# Nanobody substitutions against a Cellulomonas YCII-related protein

The target is a YCII-related domain-containing protein from Cellulomonas.

Target sequence: MEHVMFVIDHDEAQAEPTGELLAQHVAWLESVEGVRVFGARLRLPSDATVVRRRGDEVLVTAGPFAETTEWIGGFDVLEVPTSDDAIVIAARHPGAADGCVEVRAAWPFEA

Starting nanobody sequence (numbered sequentially, not by an antibody scheme): QVQLQESGGGLVQPGGSLRLSCAASGTIDDDTLMGWYRQAPGKERELVASILGEDGTYYAESVEGRFTISRDNVKNTLYLQMNSLKPEDTAMYYCRDFYSHSWGQGTQVTVSS

The two are predicted to dock like this:
């Protein structure tokens, strides 16, 4: 069952871990080989683009869709048997220690 | 999948230097988390160094001050500069792309008197 982990940042420096914190990120990535389907570190909200369509008009604006003190810094897709498995994996992520990790189960359409 | 190919290993005397290279088939940029592992005969593979961005580096305590990890985003190549080599550094060295979980095939480094 697929789950998405959102790593939630509150400080731009969290995007560029170094030293022992970088080693902790590496250790987490190694621990999830086989269950992590894919993921990415995301650019800052200041680099975001919002696209809306109103009738035949496409509206493109810079910045995030909402101004917040926390933002999605990255995400990982997990293939695990249960939501409890995803929570255990998220709890080990370095971002859980200094901030939070939001876990969302995938909600597939009926096949 | 990213394909990785190491080179630059060899036989060197204690105190010597080597520079390892890892050529990648995909794009290497500031968002790529990469590193070097090594494995000595009969031992577990260990992380030697990793790099993310320009300044995000990690070194194992056993190599800090002697080894330098770097990358060239134009050449899509990861490097490990190894100075003041010791017999304990003898191992197969592997390049790793952590996000894609890809490994290279390894290059042998042998340090002996």
């Amino acid at each position: 069952m697929e789950h998405v982990m959102f790593v939630i940042d509150h400080d731009e420096a969290q995007a560029e871990p170094t030293g022992e914190l970088l080693a902790q990120h590496v250790a987490w990535l190694e621990s999830v080989e086989g269950v992590r389907v894919f993921g990415a570190r995301l650019r800052l909200p200041s680099d975001a683009t919002v696209v809306r369509r109103r009738g035949d008009e496409v509206l493109v604006t810079a910045g995030p869709f909402a101004e917040t003190t926390e933002w999605i810094g990255g995400f990982d897709v997990l293939e695990v048997p249960t939501s409890d498995d995803a929570i255990v994996i998220a709890a080990r992520h370095p971002g859980a220690a200094d901030g939070c990790v939001e876990v969302r189960a995938a909600w597939p359409f009926e096949a | 999948q990213v394909q990785l190919q190491e080179s630059g290993g060899g036989l060197v005397q204690p105190g010597g230097s080597l520079r390892l290279s890892c050529a990648a088939s995909g794009t290497i940029d500031d968002d790529t988390l990469m590193g070097w592992y090594r494995q000595a005969p009969g031992k577990e593979r260990e992380l030697v160094a990793s790099i993310l961005g320009e300044d995000g580096t990690y070194y194992a305590e056993s190599v800090e001050g002697r080894f330098t990890i770097s990358r060239d985003n134009v050449k899509n190549t990861l490097y490990l500069q190894m100075n003041s080599l010791k017999p304990e550094d003898t191992a197969m060295y592997y390049c790793r792309d952590f996000y894609s979980h890809s490994w290279g095939q390894g290059t042998q480094v042998t340090v002996s008197s």

All structures and effects on binding described here come from computation rather than experiment.

## CDR2 and CDR3 along the target helix and its flanking loops

The first variant is D55S/H101Y. In the starting binder, D55 in CDR2 only grazes target T18, while H101 in CDR3 rests against target E33 and hydrogen-bonds to R36. The modelled interaction gets stronger, and this variant becomes the reference for further substitutions. S55 hydrogen-bonds to target E16 and makes a backbone hydrogen bond with T18. Y101 lies against target L29, E33 and R36 and hydrogen-bonds to the L29 backbone. The longer reach of tyrosine may help, as may removing a negative charge near target E16, but the effects cannot be separated.

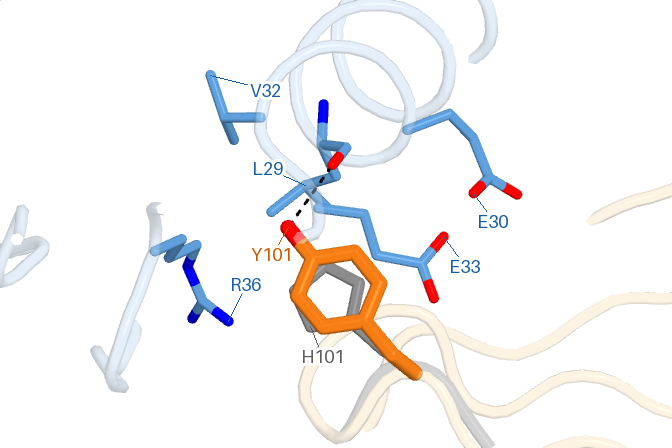
H101Y beside target L29, E33 and R36, with the old side chain gray, the new one orange and target residues blue. Here and below, any dashes link polar atoms that lie close in one sampled model; the text goes by what most predictions agree on, which may be fewer bonds.

I51R/R96P alters a CDR2 residue at the fringe of target L22 and a CDR3 arginine that forms salt bridges with target E30 and E33. The modelled interaction becomes far weaker, so neither substitution is kept. The binder can no longer be placed reliably. Proline cannot form those salt bridges, and either substitution could also disturb the nanobody's fold.

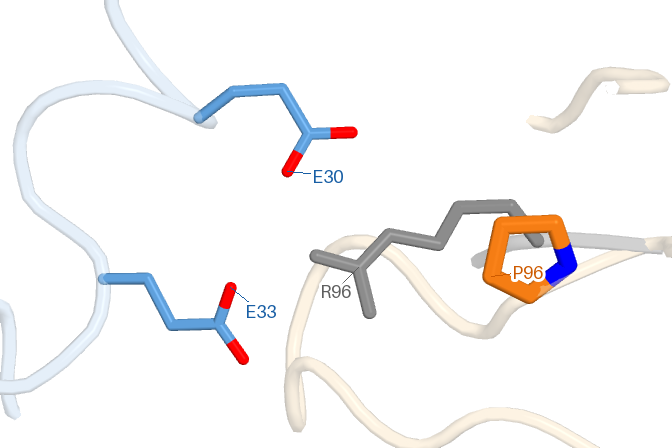
R96P, superimposed on the reference pose, with target E30 and E33.

In L52Y/R96K/Y101F, the replaced leucine contacts target P17, L22 and R41, the arginine pairs with E30 and E33, and the tyrosine bonds to the L29 backbone. The result is a weaker modelled interaction, and the reference stands. Y52 retains the leucine's partners and adds a hydrogen bond to target R41. However, K96 pairs only with target E33, and F101 loses both its bond and its packing with target L29. These losses, with others at binder L33 and S55, plausibly outweigh the gain.

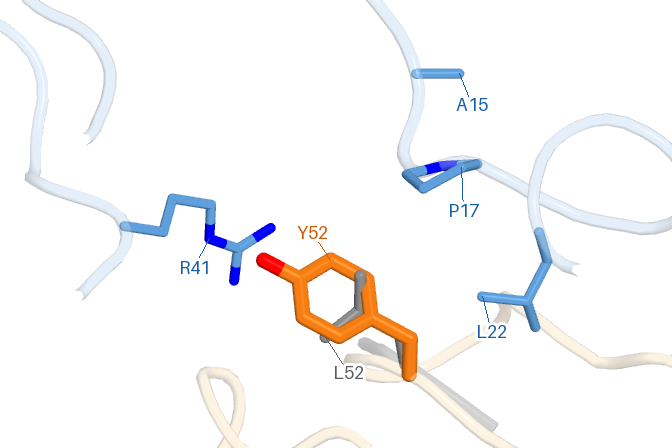
L52Y with target A15, P17, L22 and R41.

## The CDR2 surface and neighboring loops

S50G/T57V replaces S50, which skims target L22 and V26, and T57, which makes backbone hydrogen bonds with target T18 and G19. The modelled interaction is essentially unchanged, and the reference is retained. G50 remains marginal, and V57 preserves the bonds, probably because they do not need the threonine hydroxyl.

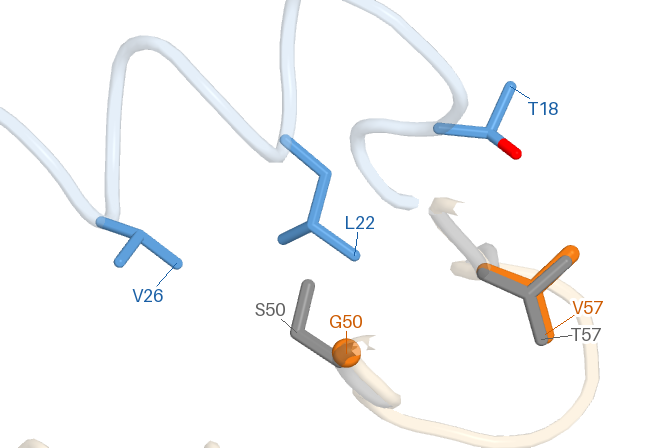
T57V and S50G with target T18, L22 and V26.

D30E/S50W/G56T combines a CDR1 change at D30, which has a backbone hydrogen bond with target R41, with changes at two small CDR2 residues. S50 sits near target L22 and V26, and G56 near P17, T18 and L22. The modelled interaction weakens sharply, and the variant is dropped. No dependable pose emerges, though crowding by the larger side chains at 50 or 56 is a possible cause.

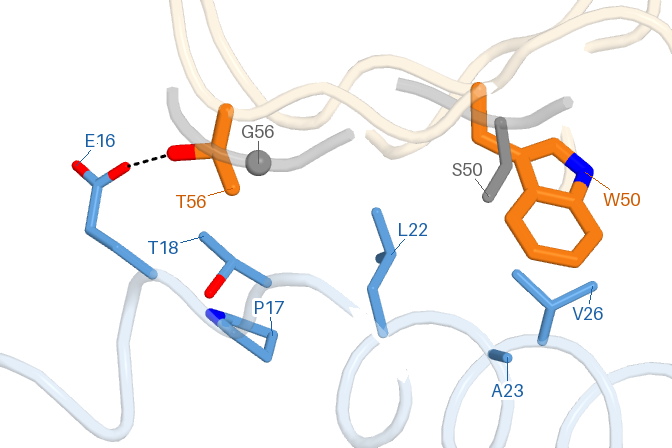
G56T and S50W with target P17, T18, L22 and V26.

L33Y/I51Y/Y101F involves the CDR1 leucine that lies against target L22 and V26, the isoleucine bordering L22, and the tyrosine bonded to target L29. A much weaker modelled interaction follows, leaving the reference in place. The binding geometry is too uncertain to assign contacts. Phenylalanine lacks the tyrosine hydroxyl, and the new rings at 33 and 51 may fit poorly.

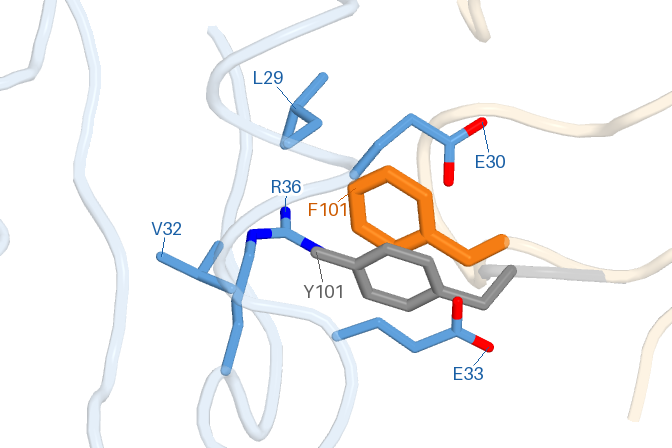
Y101F, overlaid on the reference pose, with target L29, E33 and R36.

## Around target R36 and R41

D31L/L52I/Y99N spans all three CDRs. D31 forms a salt bridge with target R41, L52 contacts target P17, L22 and R41, and Y99 leans on target L29 while making a backbone hydrogen bond with R36. Here the modelled interaction strengthens, and all three substitutions enter the reference. N99 keeps the backbone bond and adds hydrogen bonds to target R36 and the G39 backbone. I52 contacts target E16, P17 and L22, whereas L31 has no persistent partner. The asparagine's bonds may offset the lost salt bridges, from binder D31 to target R41 and binder R96 to target E30, but its contribution is not isolated.

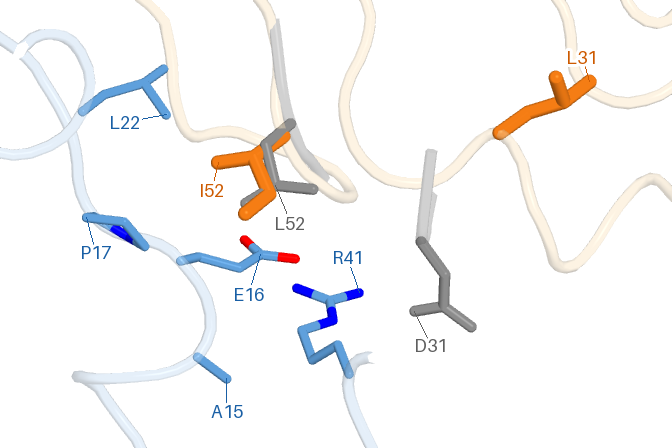
L52I and D31L with target E16, P17, L22 and R41.

I52D/Y101W exchanges the isoleucine against target E16, P17 and L22 and the tyrosine against target L29, E33 and R36. The modelled interaction is far weaker, and the pair is discarded. D52 gains a salt bridge with target R41 but retains packing only with L22. W101 covers the same residues as tyrosine without the hydrogen bond, and binder E54, S55 and N99 lose backbone bonds. A new charge pair seems a poor trade for these contacts.

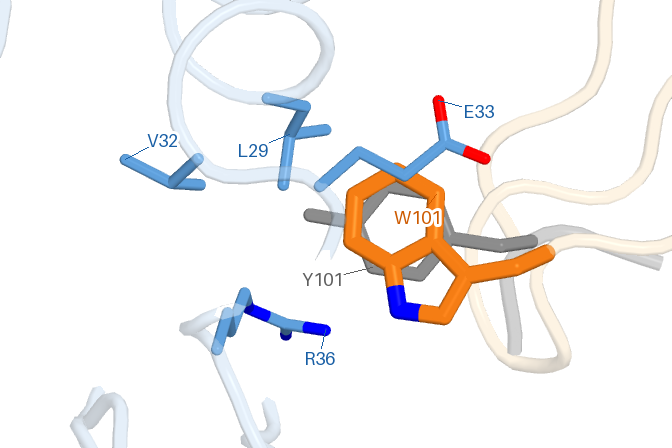
Y101W with target L29, V32, E33 and R36.

In L33Y/G53R/Y101L, the original L33 contacts target V26, G53 brushes target E16 and R41, and Y101 occupies its site beside target L29. This combination greatly weakens the modelled interaction and is not adopted. Without a trustworthy pose the cause is unclear, but candidates include the lost ring at 101 and a positive charge introduced near target R41.

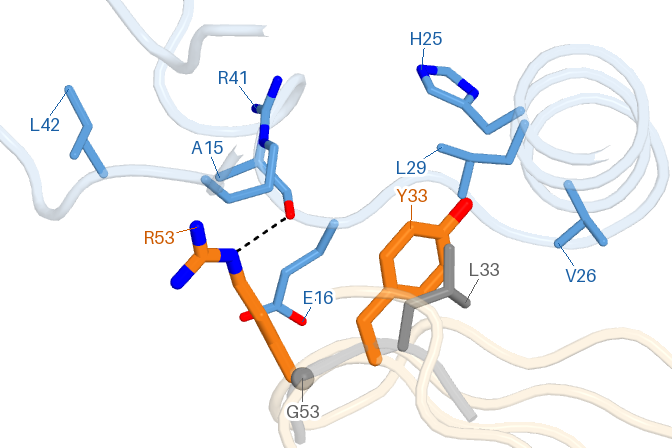
L33Y and G53R with target E16, V26, L29 and R41.

## The helix face at target L22 and V26

S50W/Y58M/F98Y changes residues facing the helix: S50 is loosely associated with target L22 and V26, Y58 covers G19, L22 and A23, and F98 contacts V26. The modelled interaction gets much weaker, so the reference holds. W50 reaches target V26, M58 retains only A23, and Y98 shifts to L29, with hydrogen bonds to target E30 and R36. CDR1 also gains contacts with target R41 and R43. These additions apparently fail to compensate for disrupted packing along the helix.

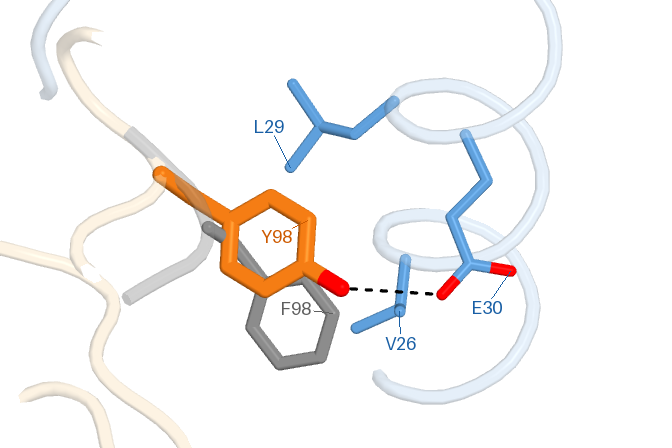
F98Y with target V26, L29 and E30.

F98L alone replaces the CDR3 ring that rests on target V26. The modelled interaction grows stronger, and L98 is carried into the reference. Leucine still contacts target V26, while binder L31 and I52 now meet target R41 and I52 leaves E16. A smaller hydrophobic side chain may let the neighboring loops settle more favorably.

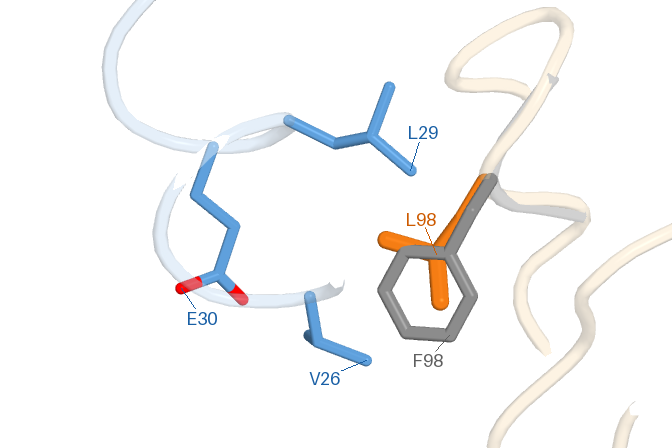
F98L with target V26, L29 and E30.

I51F changes a residue with only a glancing contact to target L22. It makes the modelled interaction far weaker, and isoleucine stays. F51 finds no stable target partner. Binder L31 and I52 lose target R41, and I52 takes the place of binder L33 against target V26. Position 51 probably supports the shape of CDR2, which would also fit the outcomes of the variants containing I51R and I51Y.

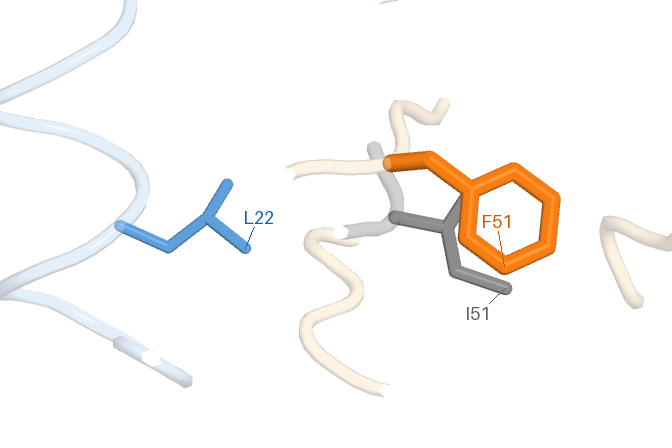
I51F with target L22.

L33F puts a ring in place of the leucine against target L22 and V26. The strength of the modelled interaction stays about the same, and the reference keeps leucine. F33 retains those partners and reaches target L29. Binder S50 and I52 gain contacts, but L31 loses target R41, so the changes may roughly cancel.

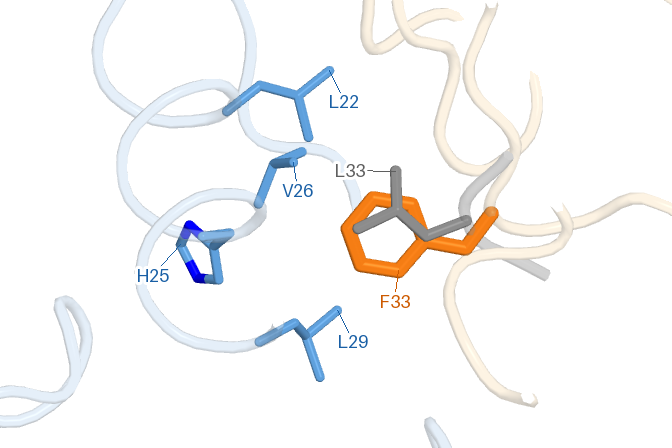
L33F with target L22, H25, V26 and L29.

## The site at target L29, E33 and R36

Y101R replaces the tyrosine that lies across target L29, E33 and R36 and bonds to the L29 backbone. The modelled interaction weakens greatly, and the substitution is set aside. R101 hydrogen-bonds to the backbones of target E33 and R36 but packs against E33 alone, and binder Y37 loses its packing with target E30. A flexible, charged chain seems unable to replace the broad aromatic surface.

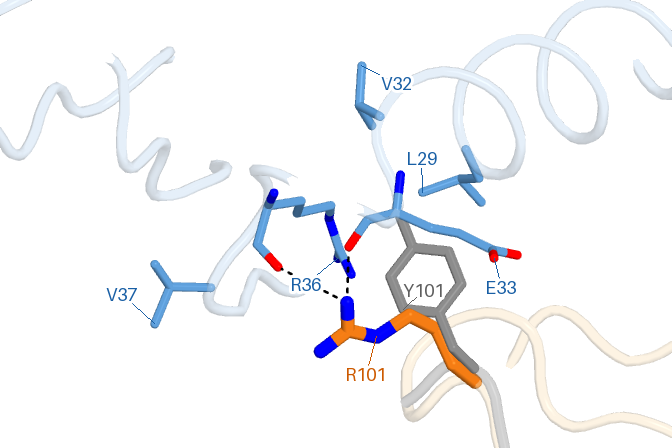
Y101R with target L29, V32, E33 and R36.

Y101L places a branched aliphatic side chain at the same tyrosine site. The modelled interaction is again far weaker, so Y101 remains. No well-defined complex is predicted, suggesting that hydrophobicity alone is insufficient here. This substitution could by itself account for the outcome of L33Y/G53R/Y101L.

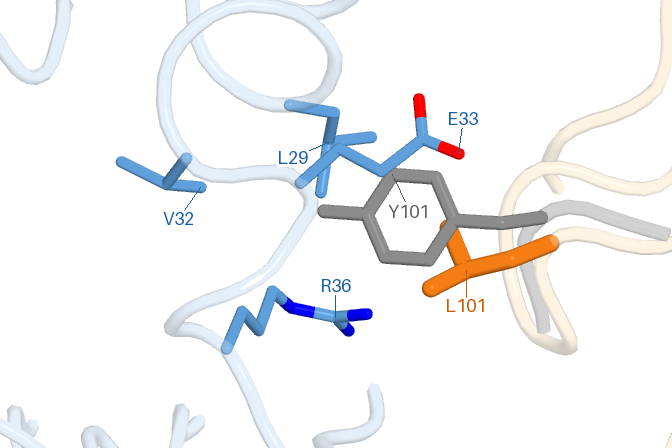
Y101L, placed on the reference pose, with target L29, V32, E33 and R36.

## The flanks at target E16–G19 and R36–R43

L31Y/E54K/N99E affects L31, now against target R41 and R43; E54, which has a backbone hydrogen bond with target E16; and N99, bonded to target R36 and G39. The modelled interaction gets weaker, and the reference is unchanged. Y31 contacts only target R43, K54 preserves the backbone bond, and E99 keeps only its backbone bond with target R36. Losing the asparagine's amide bonds and the R41 packing is a likely explanation, despite new charges that complement the nearby target residues.

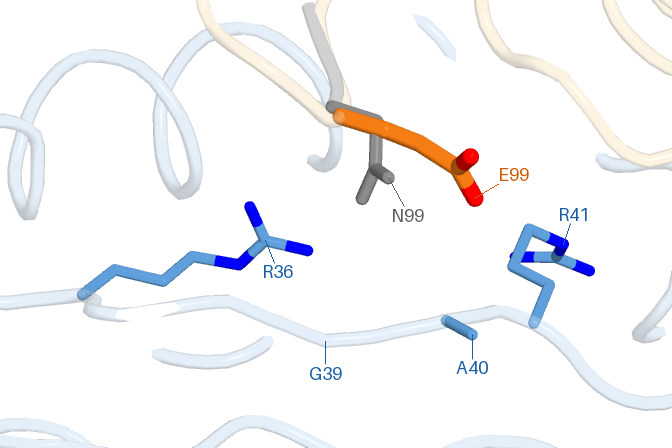
N99E with target R36, G39, A40 and R41.

G56L/Y58F alters the glycine that skirts target E16–T18 and L22 and the tyrosine covering target G19, L22 and A23. The outcome is a much weaker modelled interaction, and neither change is retained. F58 keeps the tyrosine's partners, and L56 presses against target P17, T18 and L22. Elsewhere, binder L31 loses target R41, I52 loses P17, and E54 loses its bond to E16. Bulk at 56 may displace CDR2, although a role for the missing hydroxyl at 58 is not excluded.

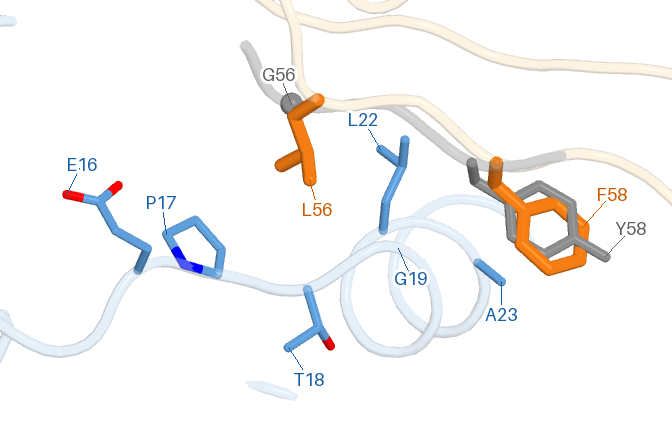
Y58F and G56L with target P17, T18, G19, L22 and A23.

## The whole interface

The best design carries D31L/L52I/D55S/F98L/Y99N/H101Y. Its modelled interaction is far stronger than that of the starting nanobody, and its interface is predicted with confidence.

Final sequence: QVQLQESGGGLVQPGGSLRLSCAASGTIDDLTLMGWYRQAPGKERELVASIIGESGTYYAESVEGRFTISRDNVKNTLYLQMNSLKPEDTAMYYCRDLNSYSWGQGTQVTVSS

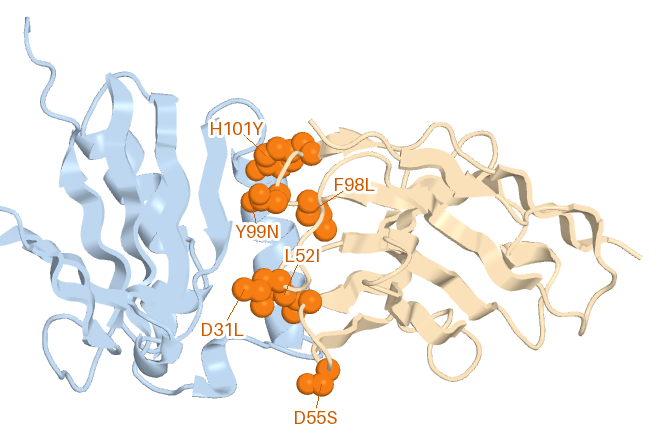
The final complex, with the target pale blue, the binder pale orange and side chains that differ from the start as orange spheres.

The predictions favor moderately sized hydrophobic side chains over the target helix at L22 and V26, supplied by binder L33, L47, I52 and L98, with the Y58 ring alongside. Leucine is preferred to phenylalanine at 98, while 33 accepts either. Binder L31 and I52 extend this packing to target R41. The clearest preference is for tyrosine at 101, which combines ring contact across target L29, E33 and R36 with a hydrogen bond to the L29 backbone.

Around this surface, the favored design has short, neutral polar residues: S55 toward target E16 and N99 toward target R36 and G39, although each arrives with other substitutions. Binder Y37 hydrogen-bonds to target E30, and R96 pairs with target E33. Positions 54 and 57 make backbone bonds that survive a change of side chain.

The predictions argue against replacing Y101 or placing a ring at 51. On the less direct evidence of combined substitutions, they also disfavor bulk at 50 and 56, aspartate at 52 and replacement of R96. Extra contacts appear to offer little when they displace the existing packing and hydrogen bonds.